Mutating a minibinder against a Sphingomonas DUF3630 domain-containing protein

A tryptophan on a β-strand is the most distinctive residue at this site on the Sphingomonas DUF3630 domain-containing protein. The neighbouring strands and loops mix acidic and hydrophobic side chains, and a 67-residue minibinder meets them with its second and third helices. All structures and outcomes here come from prediction, and none has been measured.

Target sequence, possibly one domain of the protein: MAAFGHIEDVQSSPQFGNSGPDGWAFTFWGSATCDEEVHRRLIESVAALSPDTDLLLPKWIAGEDCIEGSMIWKGARVWVWLETVLNLTSFWSEDRASIDSLRAATLHLARAV

Starting binder: DRVRELLRELRELIAEAERFATTPRERYAAARYISRSFRRRRRGFSPEEKEELKGERRELYRDFLQR

Folding the sequences together gives this model.
């Protein structure tokens, strides 16, 4: 039984639906039993694969349903968007190669959980 | 009250989306679109109202996405 029911291909888009220049993103959607803690563990596990990731992921605030964080992956800034209502995590970066690499690493770890 | 009214509107939007979004990809896209619009409409609600709204919203999206 997988914690994540749907993992999107990398797509070109503005950062998390904002107005702005296009970058590259992919999204993990949790299964029915997946909660915020599972998403956080995945993000932390990916960041832990390298000592230089500089992960910043704020704590959840009651009443709020979105958390925006960031990390460094393969030398590029990657932004992280966690939505507790929709049960998803998205990664976005201007650097396509970093996003491709991050998706591969994240996908490998998501299959282990 | 305004929590109940917004939840009614959300149920209507999801019911409409169920008619057109028949693949998982389409359902995820619809949910993301609806949620973005809905997030803006709850600005100014009290923390208690937002928490009540959040619980009900989670259930509705979960049900929609599992079909």
């Amino acid at each position: 039984m997988a914690a994540f029911g749907h993992i999107e291909d990398v797509q070109s888009s503005p950062q998390f639906g904002n107005s702005g220049p296009d970058g590259w993103a992919f999204t993990f959607w949790g299964s029915a039993t997946c909660d915020e803690e599972v998403h956080r563990r995945l993000i932390e596990s990916v960041a832990a694969l390298s000592p230089d990731t500089d992960l910043l992921l704020p704590k959840w605030i009651a009443g709020e349903d979105c958390i925006e964080g960031s990390m460094i992956w393969k030398g590029a800034r990657v932004w992280v968007w966690l939505e507790t209502v929709l049960n998803l995590t998205s990664f976005w970066s201007e650097d396509r190669a970093s996003i491709d690499s991050l998706r591969a690493a994240t996908l490998h770890l998501a299959r282990a959980v | 009250d305004r929590v109940r009214e917004l939840l009614r509107e959300l149920r209507e939007l999801i019911a409409e989306a169920e008619r057109f979004a028949t693949t998982p990809r389409e359902r995820y896209a619809a949910a993301r679109y609806i949620s973005r619009s809905f997030r803006r409409r709850r600005r100014g609600f009290s923390p208690e109202e937002k928490e009540e709204l959040k619980g009900e919203r989670r259930e509705l999206y979960r049900d929609f996405l599992q079909r």

Mutations are always in the binder. Each mutant is built from and compared with the template, the best design so far.

1. Tyr28→Arg makes predicted binding stronger. The helix 2 tyrosine packs against target His6 and Trp29. Arginine keeps that packing, hydrogen-bonds to His6 and forms a salt bridge with target Glu8. Its long, charged side chain seems to suit an aromatic patch with an acid beside it. This mutant becomes the template.

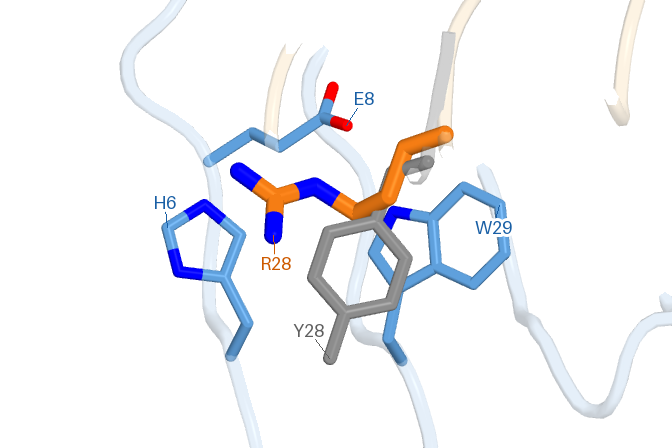
Tyr28→Arg beside target His6, Glu8 and Trp29, with the old side chain gray, the new one orange and target residues blue. The close-ups each come from a single predicted structure, whose polar contacts are dashed; a bond that most other predictions lack is treated as absent in the text.

2. With Arg28→Met and Lys50→Tyr, computed binding goes down sharply. No reliable bound arrangement emerges, so the new contacts are unknown. Methionine cannot reproduce the polar bonds of Arg28, and tyrosine cannot form the salt bridge from Lys50, on helix 3, to target Glu64. Either change could be responsible, and neither is kept.

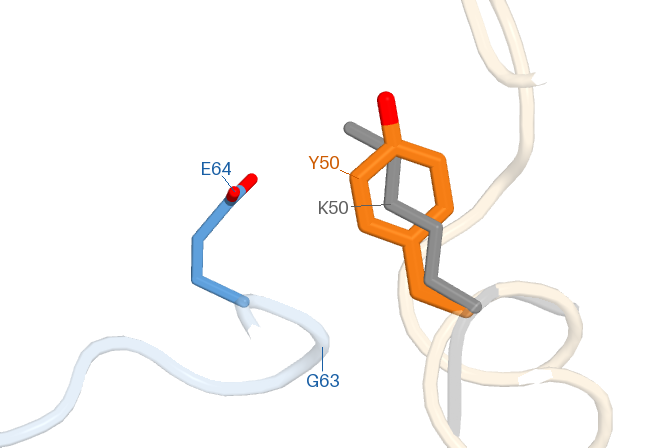
Lys50→Tyr, laid onto the earlier design's pose, near target Gly63 and Glu64.

3. Pro47→Val with Gln66→Ala raises computed binding. On helix 3, the proline only grazes target loop residues Ala62 and Gly63, whereas valine packs against Ala62. Gln66 brushes target Ala32, and alanine makes no lasting contact. Closer loop packing may help, though the two effects cannot be separated. Both mutations enter the template.

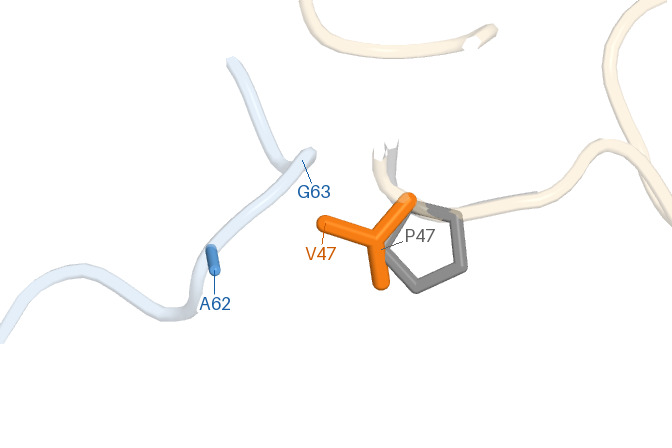
Pro47→Val beside target Ala62 and Gly63.

4. Tyr61→Phe leaves predicted binding about the same. Either ring, projecting from helix 3, packs on target Val85 and Leu86, which suggests that the hydroxyl adds little against this hydrophobic loop. The template keeps tyrosine.

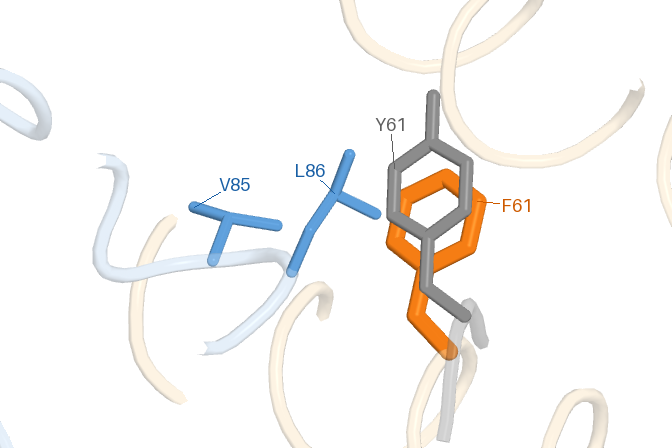
Tyr61→Phe against target Val85 and Leu86.

5. Predicted binding is weaker for Arg39→Leu, Arg42→Gln and Lys54→Leu together. On helix 2, Leu39 trades packing on target Trp81 and a salt bridge to Glu83 for packing on Cys66. Gln42 loses arginine's bonds to target Gly63, Glu64 and Asp65. On helix 3, Leu54 retains packing but loses a hydrogen bond to the target Glu64 backbone. Removing so much positive charge from an acidic surface is a plausible cause. The template stands.

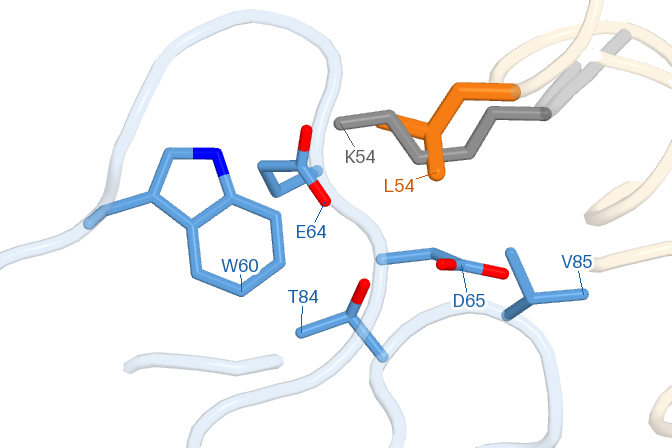
Lys54→Leu among target Trp60, Glu64, Asp65, Thr84 and Val85.

6. Arg58→Lys barely moves computed binding. Both long, basic side chains reach from helix 3 to pack on target Thr84 and Val85, so they appear interchangeable here. Arginine stays.

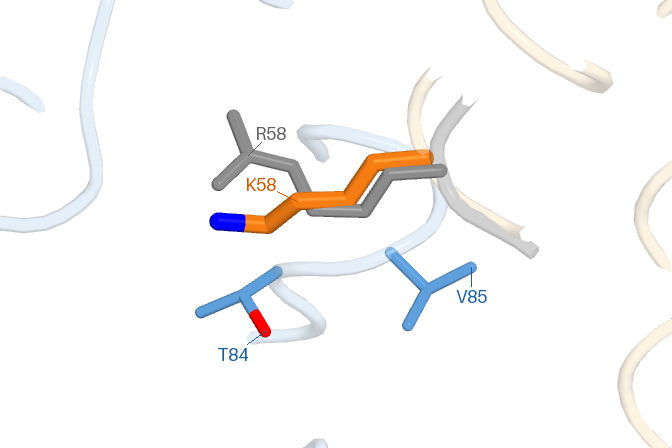
Arg58→Lys beside target Thr84 and Val85.

7. Combining Lys50→Leu and Tyr61→Phe gives essentially unchanged predicted binding. Leu50 still packs on target Gly63 but has no salt bridge to Glu64, and Phe61 preserves the ring's packing. That salt bridge therefore looks dispensable. Neither mutation is carried forward.

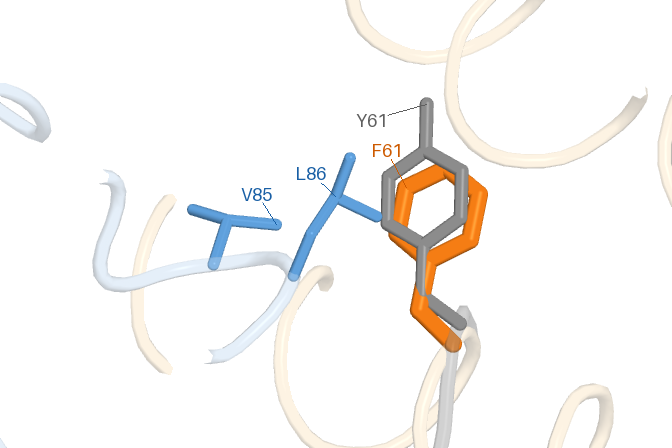
Tyr61→Phe next to target Val85 and Leu86.

8. Computed binding goes up with Ser35→Tyr, Arg39→Met and Lys54→Arg. On helix 2, Ser35 hydrogen-bonds to target Glu83 and packs on Leu86. Tyrosine keeps these contacts, adds a hydrogen bond to Asp65 and extends the packing over Asp65, Glu83 and Val85. Met39 has no steady target contact, giving up the Glu83 salt bridge. Arg54 exchanges the bond to the target Glu64 backbone for one to Thr84 and packs on Trp60 and Val85. This mutant alone cannot apportion the gain, and all three mutations join the template.

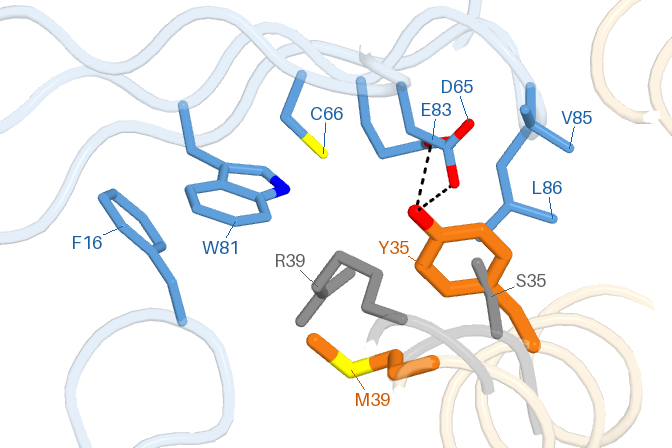
Ser35→Tyr and Arg39→Met among target Phe16, Asp65, Cys66, Trp81, Glu83, Val85 and Leu86.

9. Arg36→Tyr has little effect on predicted binding. The helix 2 arginine hardly reaches target Gly17, while tyrosine packs on both Phe16 and Gly17. The contacts do not explain why the extra packing brings no gain. The template keeps Arg36.

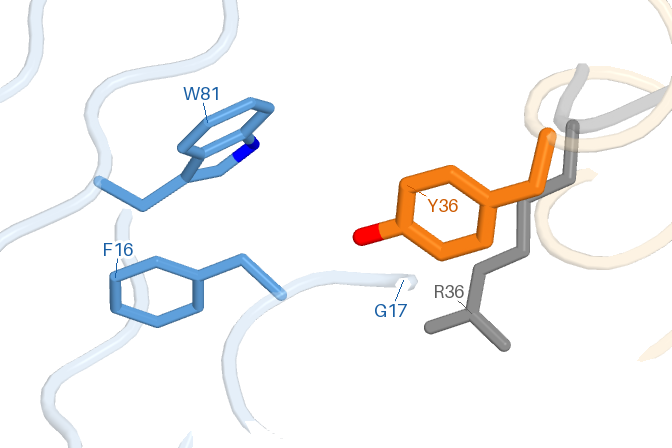
Arg36→Tyr near target Phe16, Gly17 and Trp81.

10. Tyr35→Ser plus Tyr61→Phe weakens predicted binding. Serine retains only the packing on target Leu86, with no hydrogen bond to Asp65 or Glu83, while Phe61 packs as tyrosine does. Since Tyr61→Phe alone is neutral in mutant 4, position 35 is the likelier cause. Both tyrosines stay.

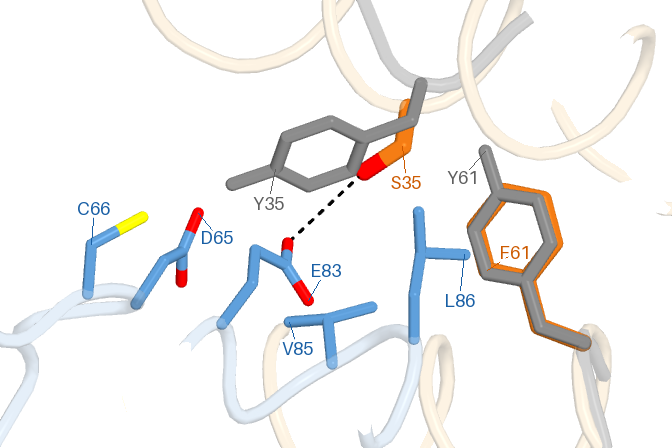
Tyr35→Ser and Tyr61→Phe with target Asp65, Cys66, Glu83, Val85 and Leu86.

11. For Arg32→Met, Lys50→Leu and Arg57→Val, predicted binding is much weaker. The binder cannot be placed with confidence. In the template, Arg32 on helix 2 forms a salt bridge with target Glu8, hydrogen-bonds to Thr27 and packs on Thr27 and Trp29. Arg57 on helix 3 pairs with target Asp65 and packs on Val85. Leu50 is tolerated in mutant 7, so suspicion falls on losing one or both arginines. The mutant is dropped.

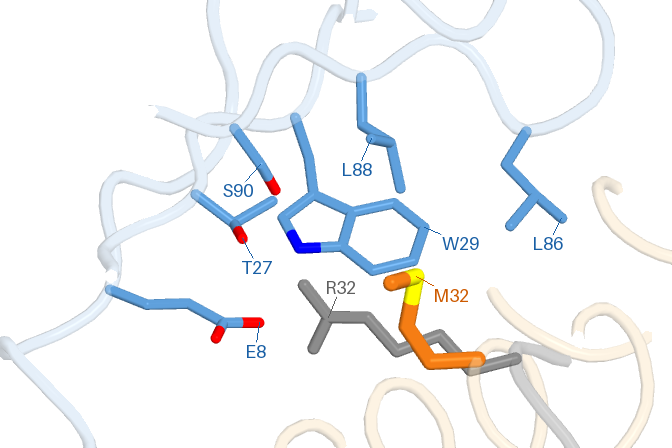
Arg32→Met with target Glu8, Thr27, Trp29, Leu86, Leu88 and Ser90.

12. Val47→Ile with Arg54→Glu sends computed binding far down. Again no trustworthy complex is predicted. Isoleucine only slightly enlarges the side chain facing target Ala62, whereas glutamate reverses a charge near target Glu64 and Asp65. Repulsion is a reasonable guess, though neither mutation is tested alone. The template is unchanged.

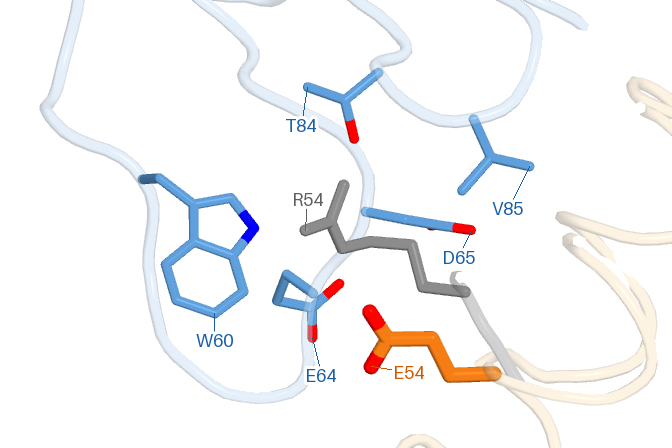
Arg54→Glu among target Trp60, Glu64, Asp65, Thr84 and Val85.

13. Tyr35→Ser, Arg42→Leu and Tyr61→Phe together lower computed binding. Ser35 again packs only on target Leu86, Leu42 scarcely reaches Asp65, and Phe61 keeps its packing. The result resembles mutant 10, so the missing Tyr35 may be enough to explain it. None of these is kept.

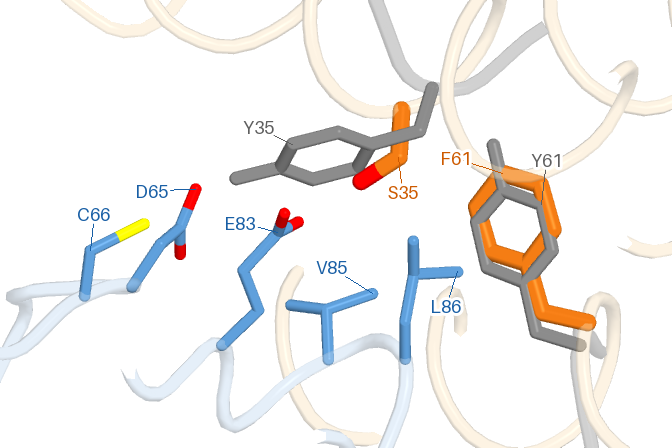
Tyr35→Ser and Tyr61→Phe near target Asp65, Cys66, Glu83, Val85 and Leu86.

14. With Tyr35→Ala alone, predicted binding is weaker. Alanine touches target Leu86 but loses the hydrogen bonds and broader packing, and regained salt bridges from binder Arg42 and Lys50 to target Glu64 do not compensate. This isolates position 35, where tyrosine probably works by laying its ring on hydrophobic residues while its hydroxyl reaches the acids. Tyr35 stays.

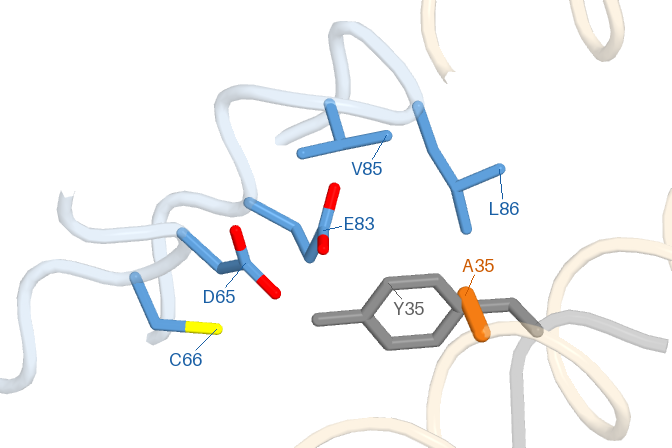
Tyr35→Ala facing target Asp65, Cys66, Glu83, Val85 and Leu86.

15. Computed binding holds roughly level with Arg42→Leu. Leucine gives up a hydrogen bond to the target Gly63 backbone and a salt bridge to Asp65. These bonds apparently add little, perhaps because binder Tyr35 and Arg57 also engage that aspartate. The template retains Arg42.

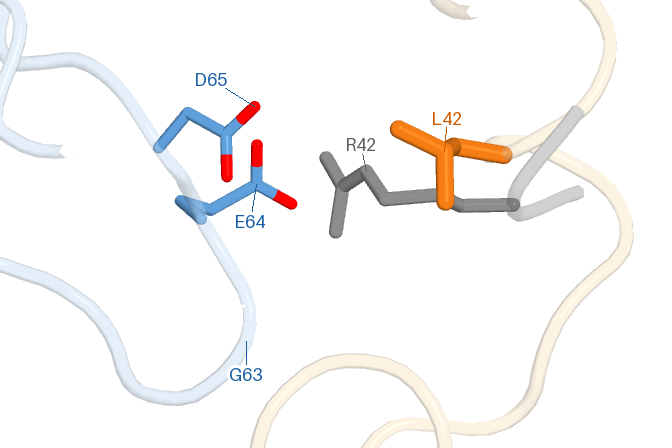
Arg42→Leu beside target Gly63, Glu64 and Asp65.

16. Glu51→Ile and Arg58→Lys leave predicted binding much as it is. On helix 3, Glu51 packs on target Trp60, Ala62 and Gly63 and hydrogen-bonds to the Gly63 backbone, while isoleucine keeps only Ala62. Lys58 packs on target Val85 in place of arginine's bonds to the Cys34 and Thr84 backbones. A new salt bridge from binder Arg54 to target Glu36 may offset the losses. Neither mutation is adopted.

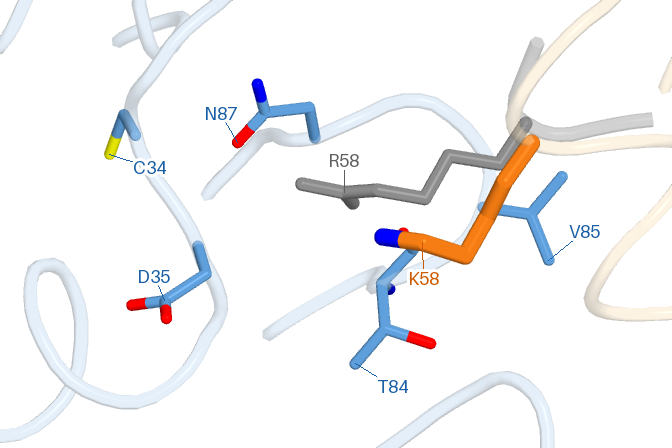
Arg58→Lys with target Cys34, Asp35, Thr84, Val85 and Asn87.

17. Arg32→Trp, Glu51→Lys and Arg58→Ser make predicted binding far weaker. Tryptophan packs on target Thr27, Trp29, Leu86 and Leu88, but loses the Glu8 salt bridge and Thr27 hydrogen bond. Lys51 loses the target Trp60 contact and the Gly63 backbone bond, and Ser58 only skims Thr84 and Val85. Added hydrophobic contact apparently cannot cover these combined losses. The template remains.

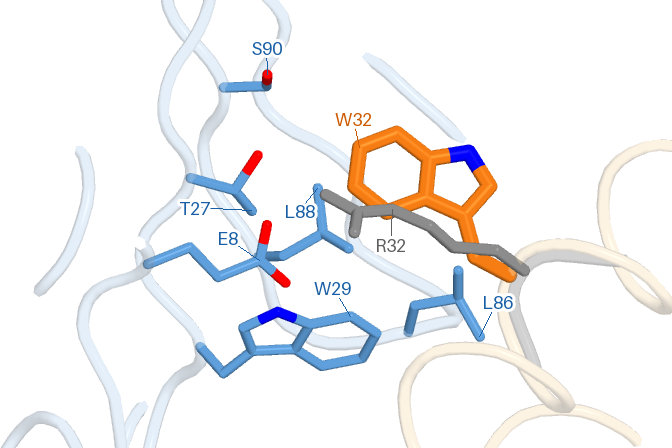
Arg32→Trp among target Glu8, Thr27, Trp29, Leu86, Leu88 and Ser90.

The best design is mutant 8, whose predicted binding is far stronger than the starting binder's, with a confidently modelled interface. It carries Tyr28→Arg, Ser35→Tyr, Arg39→Met, Pro47→Val, Lys54→Arg and Gln66→Ala.

Final binder: DRVRELLRELRELIAEAERFATTPRERRAAARYIYRSFMRRRRGFSVEEKEELRGERRELYRDFLAR

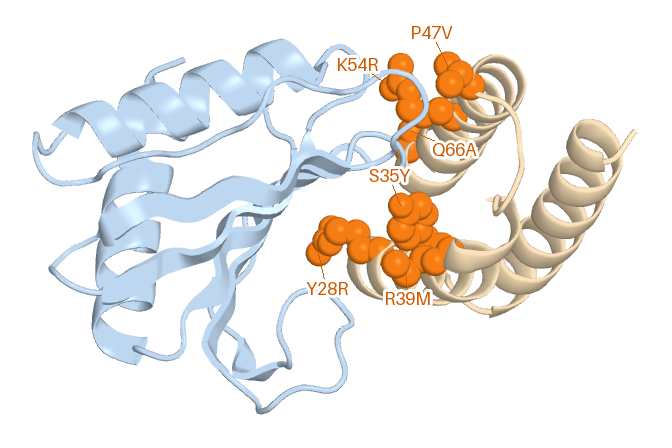
The whole final complex, with the target pale blue, the binder pale orange and side chains that differ from the start as orange spheres.

For this target, the predictions favor side chains that both pack and make polar bonds. The clearest cases are tyrosine at binder position 35, spanning target Asp65, Glu83, Val85 and Leu86, and arginine at 28, against target His6 and Trp29. The latter's salt bridge to target Glu8 is absent from the final model, where binder Arg32 pairs with that acid.

On evidence from combined mutations only, the predictions also favor arginine at binder positions 32 and 57, a basic residue at 54 and valine at 47. Position 61 accepts either tyrosine or phenylalanine against the target's hydrophobic loop, and 58 accepts arginine or lysine. Positions 36, 42, 50 and 51 each tolerate a substitution, and 39 need not contact the target. The changes to avoid are a small residue at 35 and, less certainly, an acid at 54, a hydrophobic replacement for Arg32, or the removal of several positive charges at once.